The target is the chemotaxis protein CheW from Sphaerotilaceae, possibly a single domain of it. The binding site combines a helix near the C-terminus with neighbouring strands and loops, and offers a hydrophobic surface edged by acidic side chains. The binder is a nanobody, numbered sequentially along its chain rather than by an antibody scheme.

Target sequence: MRQMLRLAAAGESLLVPIEAVHEILEVGALTVIPRSPALLRGVMNLRGAVVPVIDLAARFGMAPTQIERRSAIVVVGLEGDAERERLTAGMLVDSVFEVLEVRADQLEPVPTLGVRIPAGLVLGMVNLPGGYSAVLNLEQILHPEQLCELIGAAQAD

Starting nanobody: QVQLVESGGGLVQAGGSLRLSCVVSGSVDNILGMGWYRQAPGKQRELVAAIYFGGSTKYVDSVKGRFTISKDNAKKTVYLQMNSLKPEDTADYFCNLVAVSFGVLNVWGQGTQVTVSS

The two are predicted to dock like this:
């Protein structure tokens, strides 16, 4: 049994483990990064730390998020293999909803058909009132090697 | 302002070893990866080895089993241990850092020459 934050991006209902969520922010000013991958929407200053902001819809290969009043930045953290090695990033999403509990027996495998989100970015599906929600694979969404490659390609020339 | 300072290059006999060091100076957030590239005369710069956030590594096939990349986060240093050196490894070796700050940081060092004699 785990607590999950429910959110929406690119017309999809999504879940992230609450343990990974550091905070939820209204979308403020972002510093745009020229010559960066489209999924890197910008950076923000969060209490003196530089936090990159990933457009989750764009990370899925879909149209970039249109920022509106319900839009939010979900600040998440990943820990590396070594102690103290941490990566913090914001996920730009369309909306944030409730925290709910998910039992292990509610998690179903990602189906081979009918899911618009790239399968590698999803850990499984959960059937909730109102329909299925996808559990995000944050390690793949914020995959450091893939981001390095995308940044390198965008910076070439 | 982030700078990379390489050291450890030099002249070595084939079959010998060298250890390159790359020290990161300055404050840098959100390092995604660091690596070593090399460029021999008349050739394009090629990746030799990279180490990423989380500890995963990548090597060009020609150095697998001979070279090892590692990092020391406390010293802000990345190392390249080069064993069983061959004349073909002769090149300028450059340190690279990729990070996301108030701009994309794709930082290069000035390079350190490695010459392997037969």
């Amino acid at each position: 049994m785990r607590q999950m934050l429910r959110l929406a991006a690119a017309g999809e209902s999504l879940l992230v483990p609450i343990e990974a969520v550091h905070e939820i922010l209204e979308v403020g000013a972002l510093t745009v990064i020229p010559r960066s991958p489209a999924l890197l929407r910008g950076v923000m200053n969060l209490r003196g730390a530089v936090v990159p902001v990933i457009d989750l819809a764009a990370r899925f290969g879909m149209a970039p998020t249109q920022i509106e009043r319900r839009s939010a930045i979900v600040v998440v953290g990943l820990e590396g293999d070594a102690e103290r090695e941490r990566l913090t990033a914001g996920m730009l999403v369309d909306s944030v909803f409730e925290v709910l509990e998910v039992r292990a027996d509610q998690l179903e495998p990602v189906p081979t058909l009918g899911v618009r989100i790239p399968a590698g970015l999803v850990l499984g599906m959960v059937n909730l009132p109102g329909g299925y929600s996808a559990v995000l694979n944050l390690e793949q969404i914020l995959h450091p090697e893939q981001l390095c490659e995308l940044i390198g390609a965008a910076q070439a020339d | 302002q982030v700078q990379l300072v390489e050291s450890g290059g030099g002249l070595v006999q084939a079959g010998g070893s060298l250890r390159l060091s790359c020290v990161v100076s300055g404050s840098v957030d959100n390092i995604l990866g660091m690596g070593w590239y090399r460029q021999a005369p008349g050739k394009q710069r090629e990746l030799v080895a990279a180490i990423y956030f989380g500890g995963s590594t990548k090597y060009v096939d020609s150095v697998k089993g001979r070279f090892t990349i590692s990092k020391d986060n406390a010293k802000k240093t990345v190392y390249l241990q080069m064993n069983s050196l061959k004349p073909e490894d002769t090149a300028d070796y450059f340190c690279n850092l990729v990070a996301v700050s108030f701009g994309v940081l794709n930082v290069w060092g000035q390079g350190t020459q490695v010459t392997v004699s037969s």

All structures and outcomes here are computed predictions, and none has been tested in the laboratory.

At the start, the nanobody's CDR1 sets Leu32 against target Leu87, Leu147 and Cys148. CDR2 meets the helix and the region around target Glu85, which also forms a salt bridge with framework Lys71. CDR3 covers hydrophobic target residues such as Val50, Pro52 and Ile151. Each mutant carries one or more swaps and is compared with the working design, the highest-ranked sequence up to that point.

## Mutant 1: p.Tyr52Arg

The swap p.Tyr52Arg in CDR2 ranks far lower than the starting design. The binder's Tyr52 lies against Glu145 and Cys148 of the target helix, whereas with arginine the complex cannot be modelled reliably. A positive charge might seem to suit the nearby glutamate, but a flexible arginine probably cannot replace the broad, flat face of the ring.

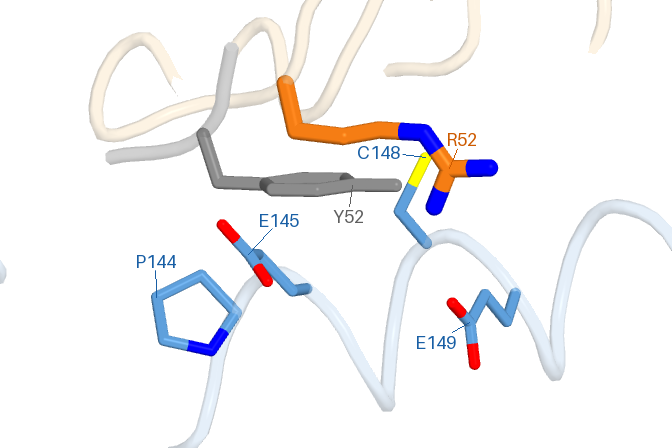
The p.Tyr52Arg swap near target Glu145 and Cys148, with the old side chain in gray, the new one in orange and target residues in blue. Here and below, any dashes link polar atoms that lie close in one sampled model; a bond that most other predictions lack is treated as absent in the text.

## Mutant 2: p.Gly54Val

With p.Gly54Val, also in CDR2, predicted affinity decreases sharply. The backbone of Gly54 hydrogen-bonds to target Glu85, while the valine mutant has no dependable placement. Glycine takes little room and allows backbone angles that a branched residue resists, and either property could matter here.

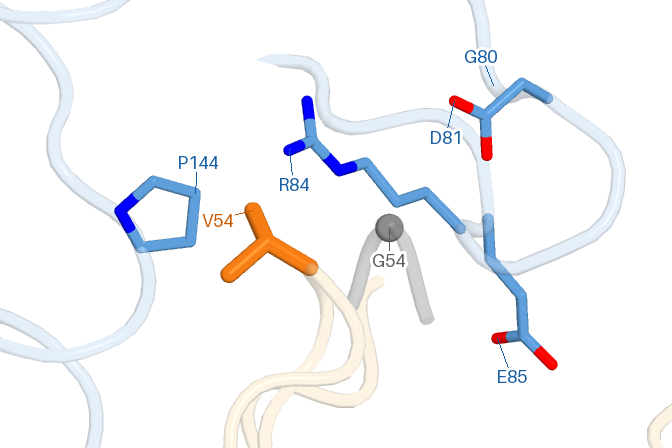
The p.Gly54Val swap beside target Gly80, Asp81 and Glu85.

## Mutant 3: p.Val100His

In CDR3, p.Val100His is predicted to impair binding. Valine touches target Leu40 and Pro52; histidine keeps Pro52 but trades Leu40 for Leu87. These neighbours are all nonpolar, so the polar imidazole is likely a poorer match than an aliphatic side chain.

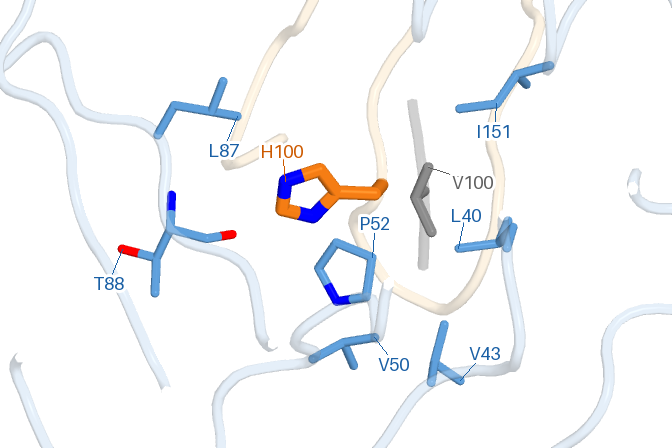
The p.Val100His swap among target Leu40, Pro52 and Leu87.

## Mutant 4: p.Lys58Arg

The modelled interaction gets stronger with p.Lys58Arg in CDR2. Lysine forms salt bridges with target Glu145 and Glu149, and arginine keeps the same partners. The contacts alone therefore do not explain the gain, although the wider guanidinium group may pair with the carboxylates more favorably. This mutant becomes the working design, and Arg58 is carried forward.

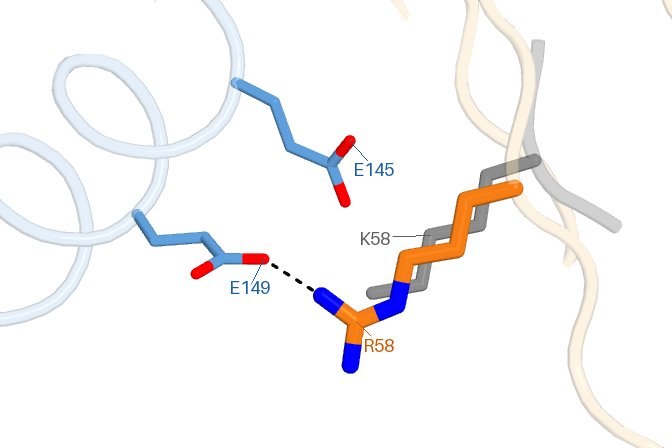
The p.Lys58Arg swap facing target Glu145 and Glu149.

## Mutant 5: p.Ala99Ser

The CDR3 swap p.Ala99Ser ranks far below the working design. Ala99 has no consistent contact with the target, yet serine leaves the binder's position uncertain. No direct contact accounts for this; perhaps the hydroxyl disturbs the shape of the loop.

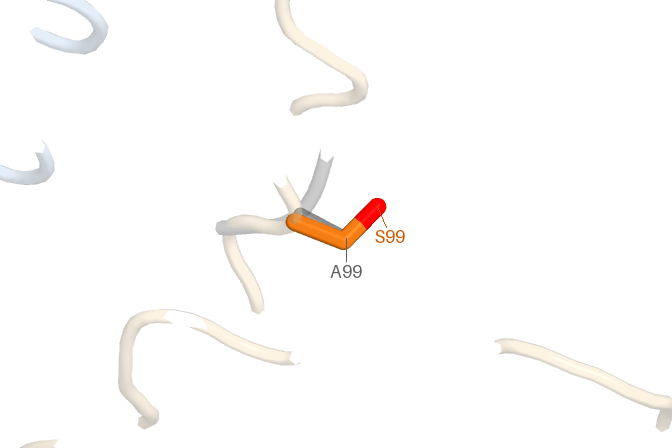
The p.Ala99Ser mutant laid onto the earlier design's pose, with no target residue close enough to be drawn.

## Mutant 6: p.Tyr52Asn and p.Arg58His

Together, p.Tyr52Asn and p.Arg58His are predicted to impair binding severely. In the working design, Tyr52 covers target Pro144, Glu145 and Cys148, and Arg58 pairs with Glu145 and Glu149. The mutant yields no trustworthy complex. Asparagine lacks the ring, and histidine is shorter than arginine and mostly uncharged, so either swap could loosen the hold on the helix.

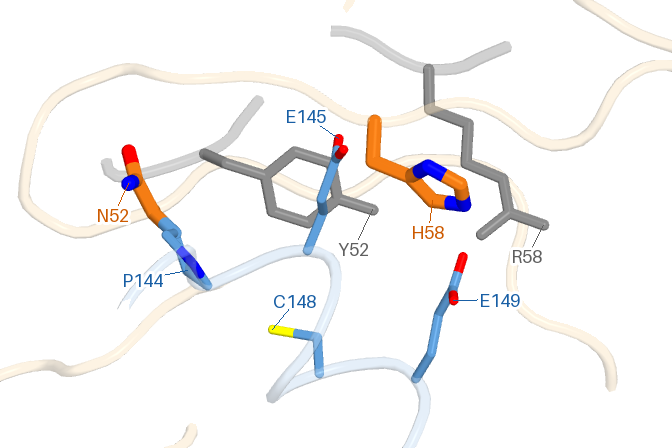
The p.Tyr52Asn and p.Arg58His swaps beside target Pro144, Glu145, Cys148 and Glu149.

## Mutant 7: p.Phe102Glu

Predicted affinity decreases greatly with p.Phe102Glu in CDR3. Phenylalanine rests on target Thr31, Val43, Asn45 and Val50, whereas glutamate only grazes Val50. The binder's Val100 also loses target Leu40. A carboxylate is a poor substitute for a ring on this largely nonpolar patch, and the effect seems to spread along the loop.

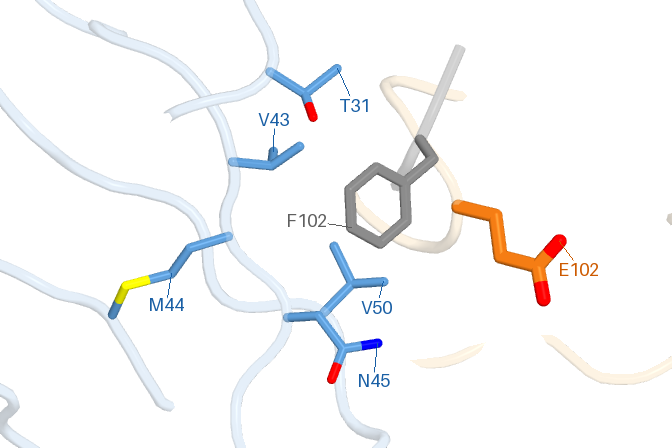
The p.Phe102Glu swap near target Thr31, Val43, Asn45 and Val50.

## Mutant 8: p.Phe102Gly

With p.Phe102Gly, the modelled interaction gets much weaker. The ring's contacts shrink to a faint touch on target Val50, and the binder's Val100 again parts from target Leu40. Glycine adds no charge, so the resemblance to the glutamate mutant suggests that losing the ring is the main cost in this background. The working design keeps Phe102.

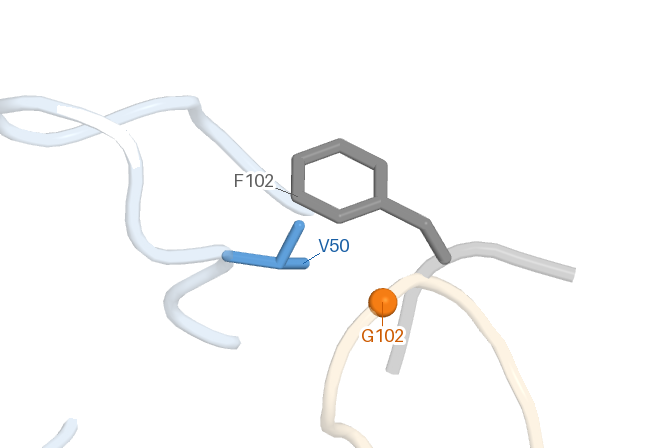
The p.Phe102Gly swap near target Val50, with the old binder laid onto the new pose.

## Mutant 9: p.Phe53Tyr

The CDR2 swap p.Phe53Tyr ranks lower. Phenylalanine nestles among target Glu79, Gly80, Glu85, Arg86, Leu87 and Pro144. Tyrosine adds hydrogen bonds to the backbone of Arg86 and Leu87 but gives up Glu79 and Gly80, while the binder's Phe102 loses target Asn45. Accommodating the hydroxyl may shift the ring, and the new hydrogen bonds apparently do not repay the lost packing.

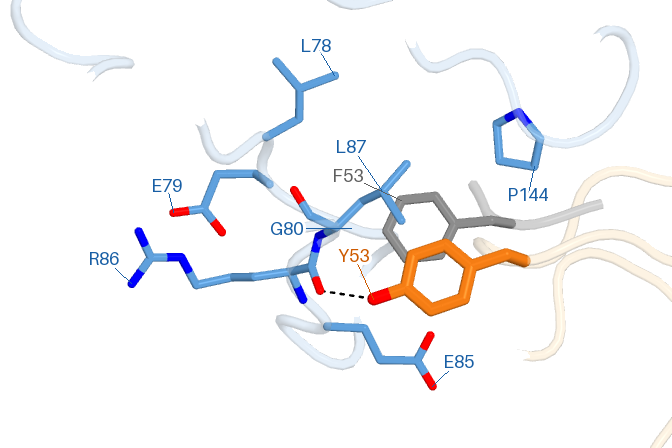
The p.Phe53Tyr swap among target Glu79, Gly80, Glu85, Arg86, Leu87 and Pro144.

## Mutant 10: p.Gly54Ser

A large decrease in predicted affinity follows p.Gly54Ser. In the working design, Gly54 only brushes target Gly80, Asp81 and Glu85, and with serine no reliable binding arrangement emerges. Since small, polar serine fares as poorly as valine, the position probably depends on glycine's backbone freedom or its lack of a side chain.

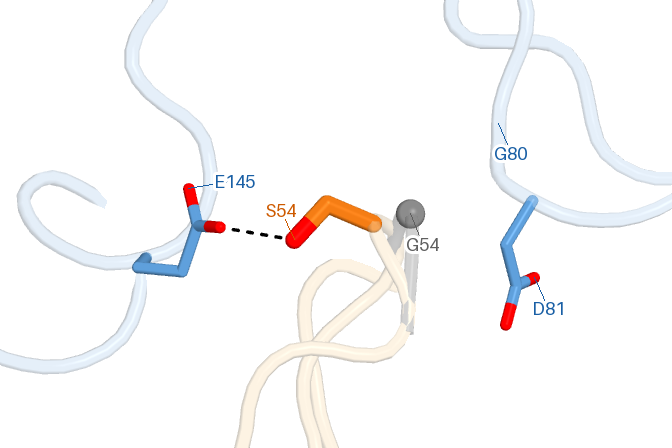
The p.Gly54Ser swap near target Gly80, Asp81 and Glu145.

## Mutant 11: p.Ser101Thr

The modelled interaction gets weaker with p.Ser101Thr in CDR3. Both serine and threonine make only glancing contact with target Ile33 and Val50, but the neighbouring binder residue Phe102 loses target Asn45. The added methyl group may nudge the loop, though the contacts give little explanation.

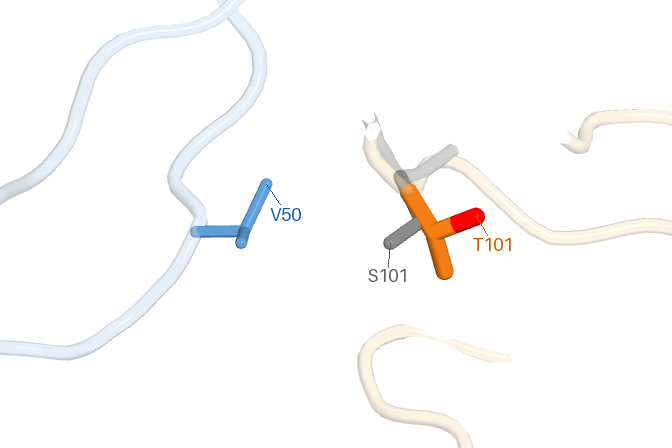
The p.Ser101Thr swap next to target Val50.

## Mutant 12: p.Gly33Ala

In CDR1, p.Gly33Ala is predicted to impair binding. Glycine and alanine alike just reach target Cys148. Elsewhere, the binder's Asn30 gains target Pro52 and its Leu105 gains target Ser36, while its Phe102 loses target Asn45. The methyl group seems to resettle the interface, and the added contacts bring no net benefit.

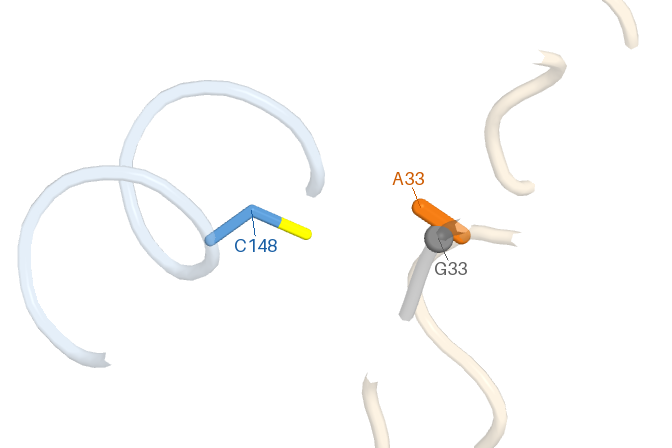
The p.Gly33Ala swap next to target Cys148.

## Mutant 13: p.Tyr52Ile and p.Arg58Asn

The pair p.Tyr52Ile and p.Arg58Asn ranks far lower. Tyr52 and Arg58 hold the target helix from Pro144 to Glu149, and without them the binder cannot be placed with confidence. Isoleucine is hydrophobic but lacks a flat face, and asparagine cannot form a salt bridge. Their shares of the loss cannot be separated.

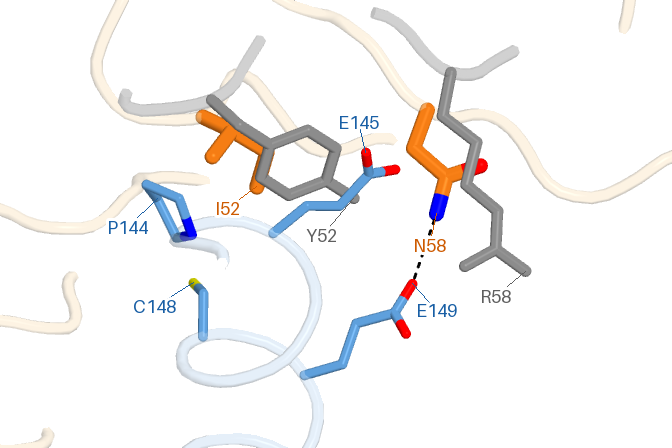
The p.Tyr52Ile and p.Arg58Asn swaps beside target Pro144, Glu145, Cys148 and Glu149.

## Mutant 14: p.Val98Ile and p.Ala99Ser

Combining p.Val98Ile and p.Ala99Ser in CDR3 makes the modelled interaction much weaker. Val98 sits against target Cys148 and Ile151, Ala99 has no lasting target contact, and the mutant's placement is unreliable. Ser99 alone already produces such a loss, so this result says little about isoleucine at position 98.

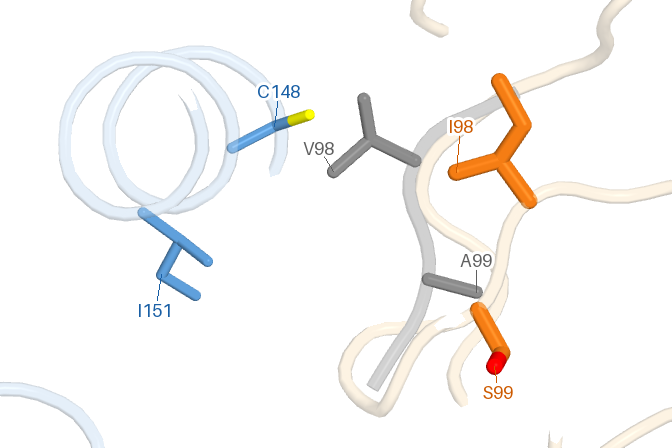
The p.Val98Ile and p.Ala99Ser swaps, shown with target Cys148 and Ile151.

## Mutant 15: p.Val100Leu and p.Phe102Gly

Predicted affinity increases when p.Val100Leu and p.Phe102Gly are made together. Leucine keeps valine's contacts with target Leu40 and Pro52, while Gly102 gives up the ring's patch and only skims Val50. CDR1 also readjusts. The binder's Asn30 moves its hydrogen bond from the backbone of target Val50 to that of Thr88 and now touches Leu87, and its Leu32 gains target Pro144.

This mutant differs from mutant 8 only by Leu100, so leucine is what turns the outcome around when Gly102 is present. The longer side chain may anchor the loop without the ring and let the binder seat differently. Leu100 is untested alongside Phe102, so whether glycine itself helps is unknown. Both swaps enter the working design.

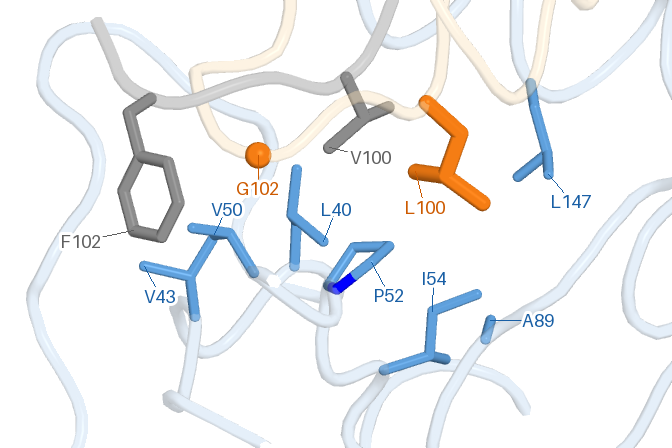
The p.Val100Leu and p.Phe102Gly swaps near target Leu40, Val43, Val50 and Pro52.

## Mutant 16: p.Val98Lys

The CDR3 swap p.Val98Lys is predicted to improve binding. Like valine, lysine lies against target Cys148 and Ile151, and the binder's Asn106 now reaches Ile151 too. No salt bridge appears for the lysine. Its hydrocarbon stem plausibly supplies the nonpolar contact while its charged tip stays in water. Lys98 joins the working design.

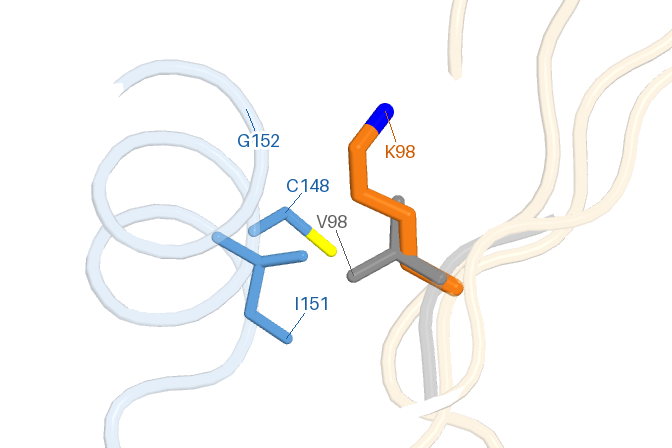
The p.Val98Lys swap against target Cys148, Ile151 and Gly152.

## Mutant 17: p.Gly54Asn and p.Lys98Trp

With p.Gly54Asn and p.Lys98Trp, the mutant ranks far lower. Beforehand, Gly54 lightly touches target Asp81 and Glu85, and Lys98 rests on target Cys148 and Ile151; afterwards the complex is too uncertain to interpret. The earlier results at Gly54 make asparagine a likely contributor, but bulky tryptophan could also crowd the helix. Neither swap is kept.

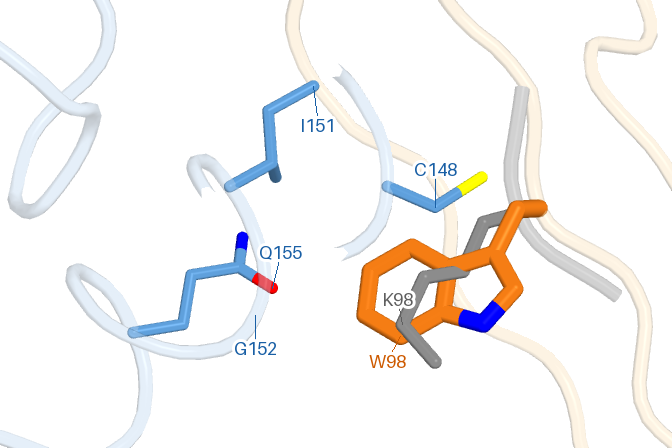
The p.Lys98Trp swap near target Cys148, Ile151, Gly152 and Gln155.

## The final design

The best design overall is mutant 16, carrying p.Lys58Arg, p.Val98Lys, p.Val100Leu and p.Phe102Gly. It ranks far higher than the starting nanobody, and its interface is predicted with confidence.

Final sequence: QVQLVESGGGLVQAGGSLRLSCVVSGSVDNILGMGWYRQAPGKQRELVAAIYFGGSTRYVDSVKGRFTISKDNAKKTVYLQMNSLKPEDTADYFCNLKALSGGVLNVWGQGTQVTVSS

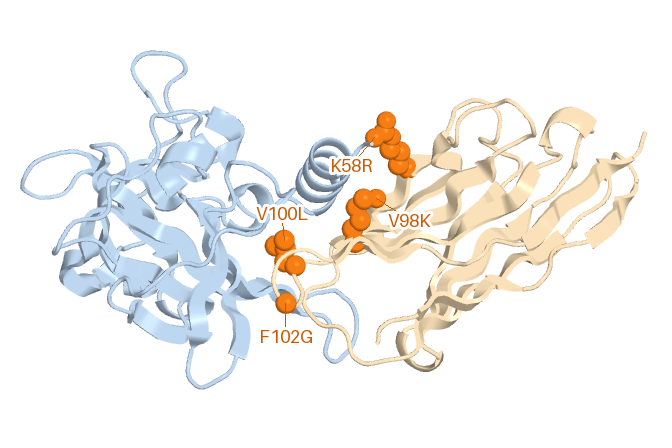
The final complex, with the target in pale blue, the binder in pale orange and side chains that differ from the start as orange spheres.

## What this target wants from a binder

The predictions favor nonpolar coverage of the target helix and adjacent strands, with positive charges at the acidic rim. In CDR2, they favor the aromatic Tyr52 over target Pro144, Glu145 and Cys148, and an unmodified phenyl ring at position 53, between Pro144 and the target stretch from Leu78 to Leu87. Arginine is preferred to lysine at position 58, where it pairs with target Glu145.

In CDR3, position 98 suits a side chain with a slender nonpolar stem against target Cys148 and Ile151. Position 100 suits an aliphatic residue against target Pro52. Position 102 needs its ring when residue 100 is valine, but can be glycine when it is leucine.

Other binder residues support the modelled interface, although no swap tests them. Leu32 meets target Leu87, Pro144, Leu147 and Cys148, and Val104 meets target Ile33 and Ile151. Asn30 hydrogen-bonds to the backbone of target Thr88, Asn106 hydrogen-bonds to target Gln155, and Lys71 pairs with target Glu85.

The predictions argue against replacing the binder's Gly54 or Tyr52, putting serine at 99, or bringing in histidine at 100 or glutamate at 102. They also disfavor small additions to its Gly33, Phe53 and Ser101, where even an extra methyl or hydroxyl group lowers predicted affinity.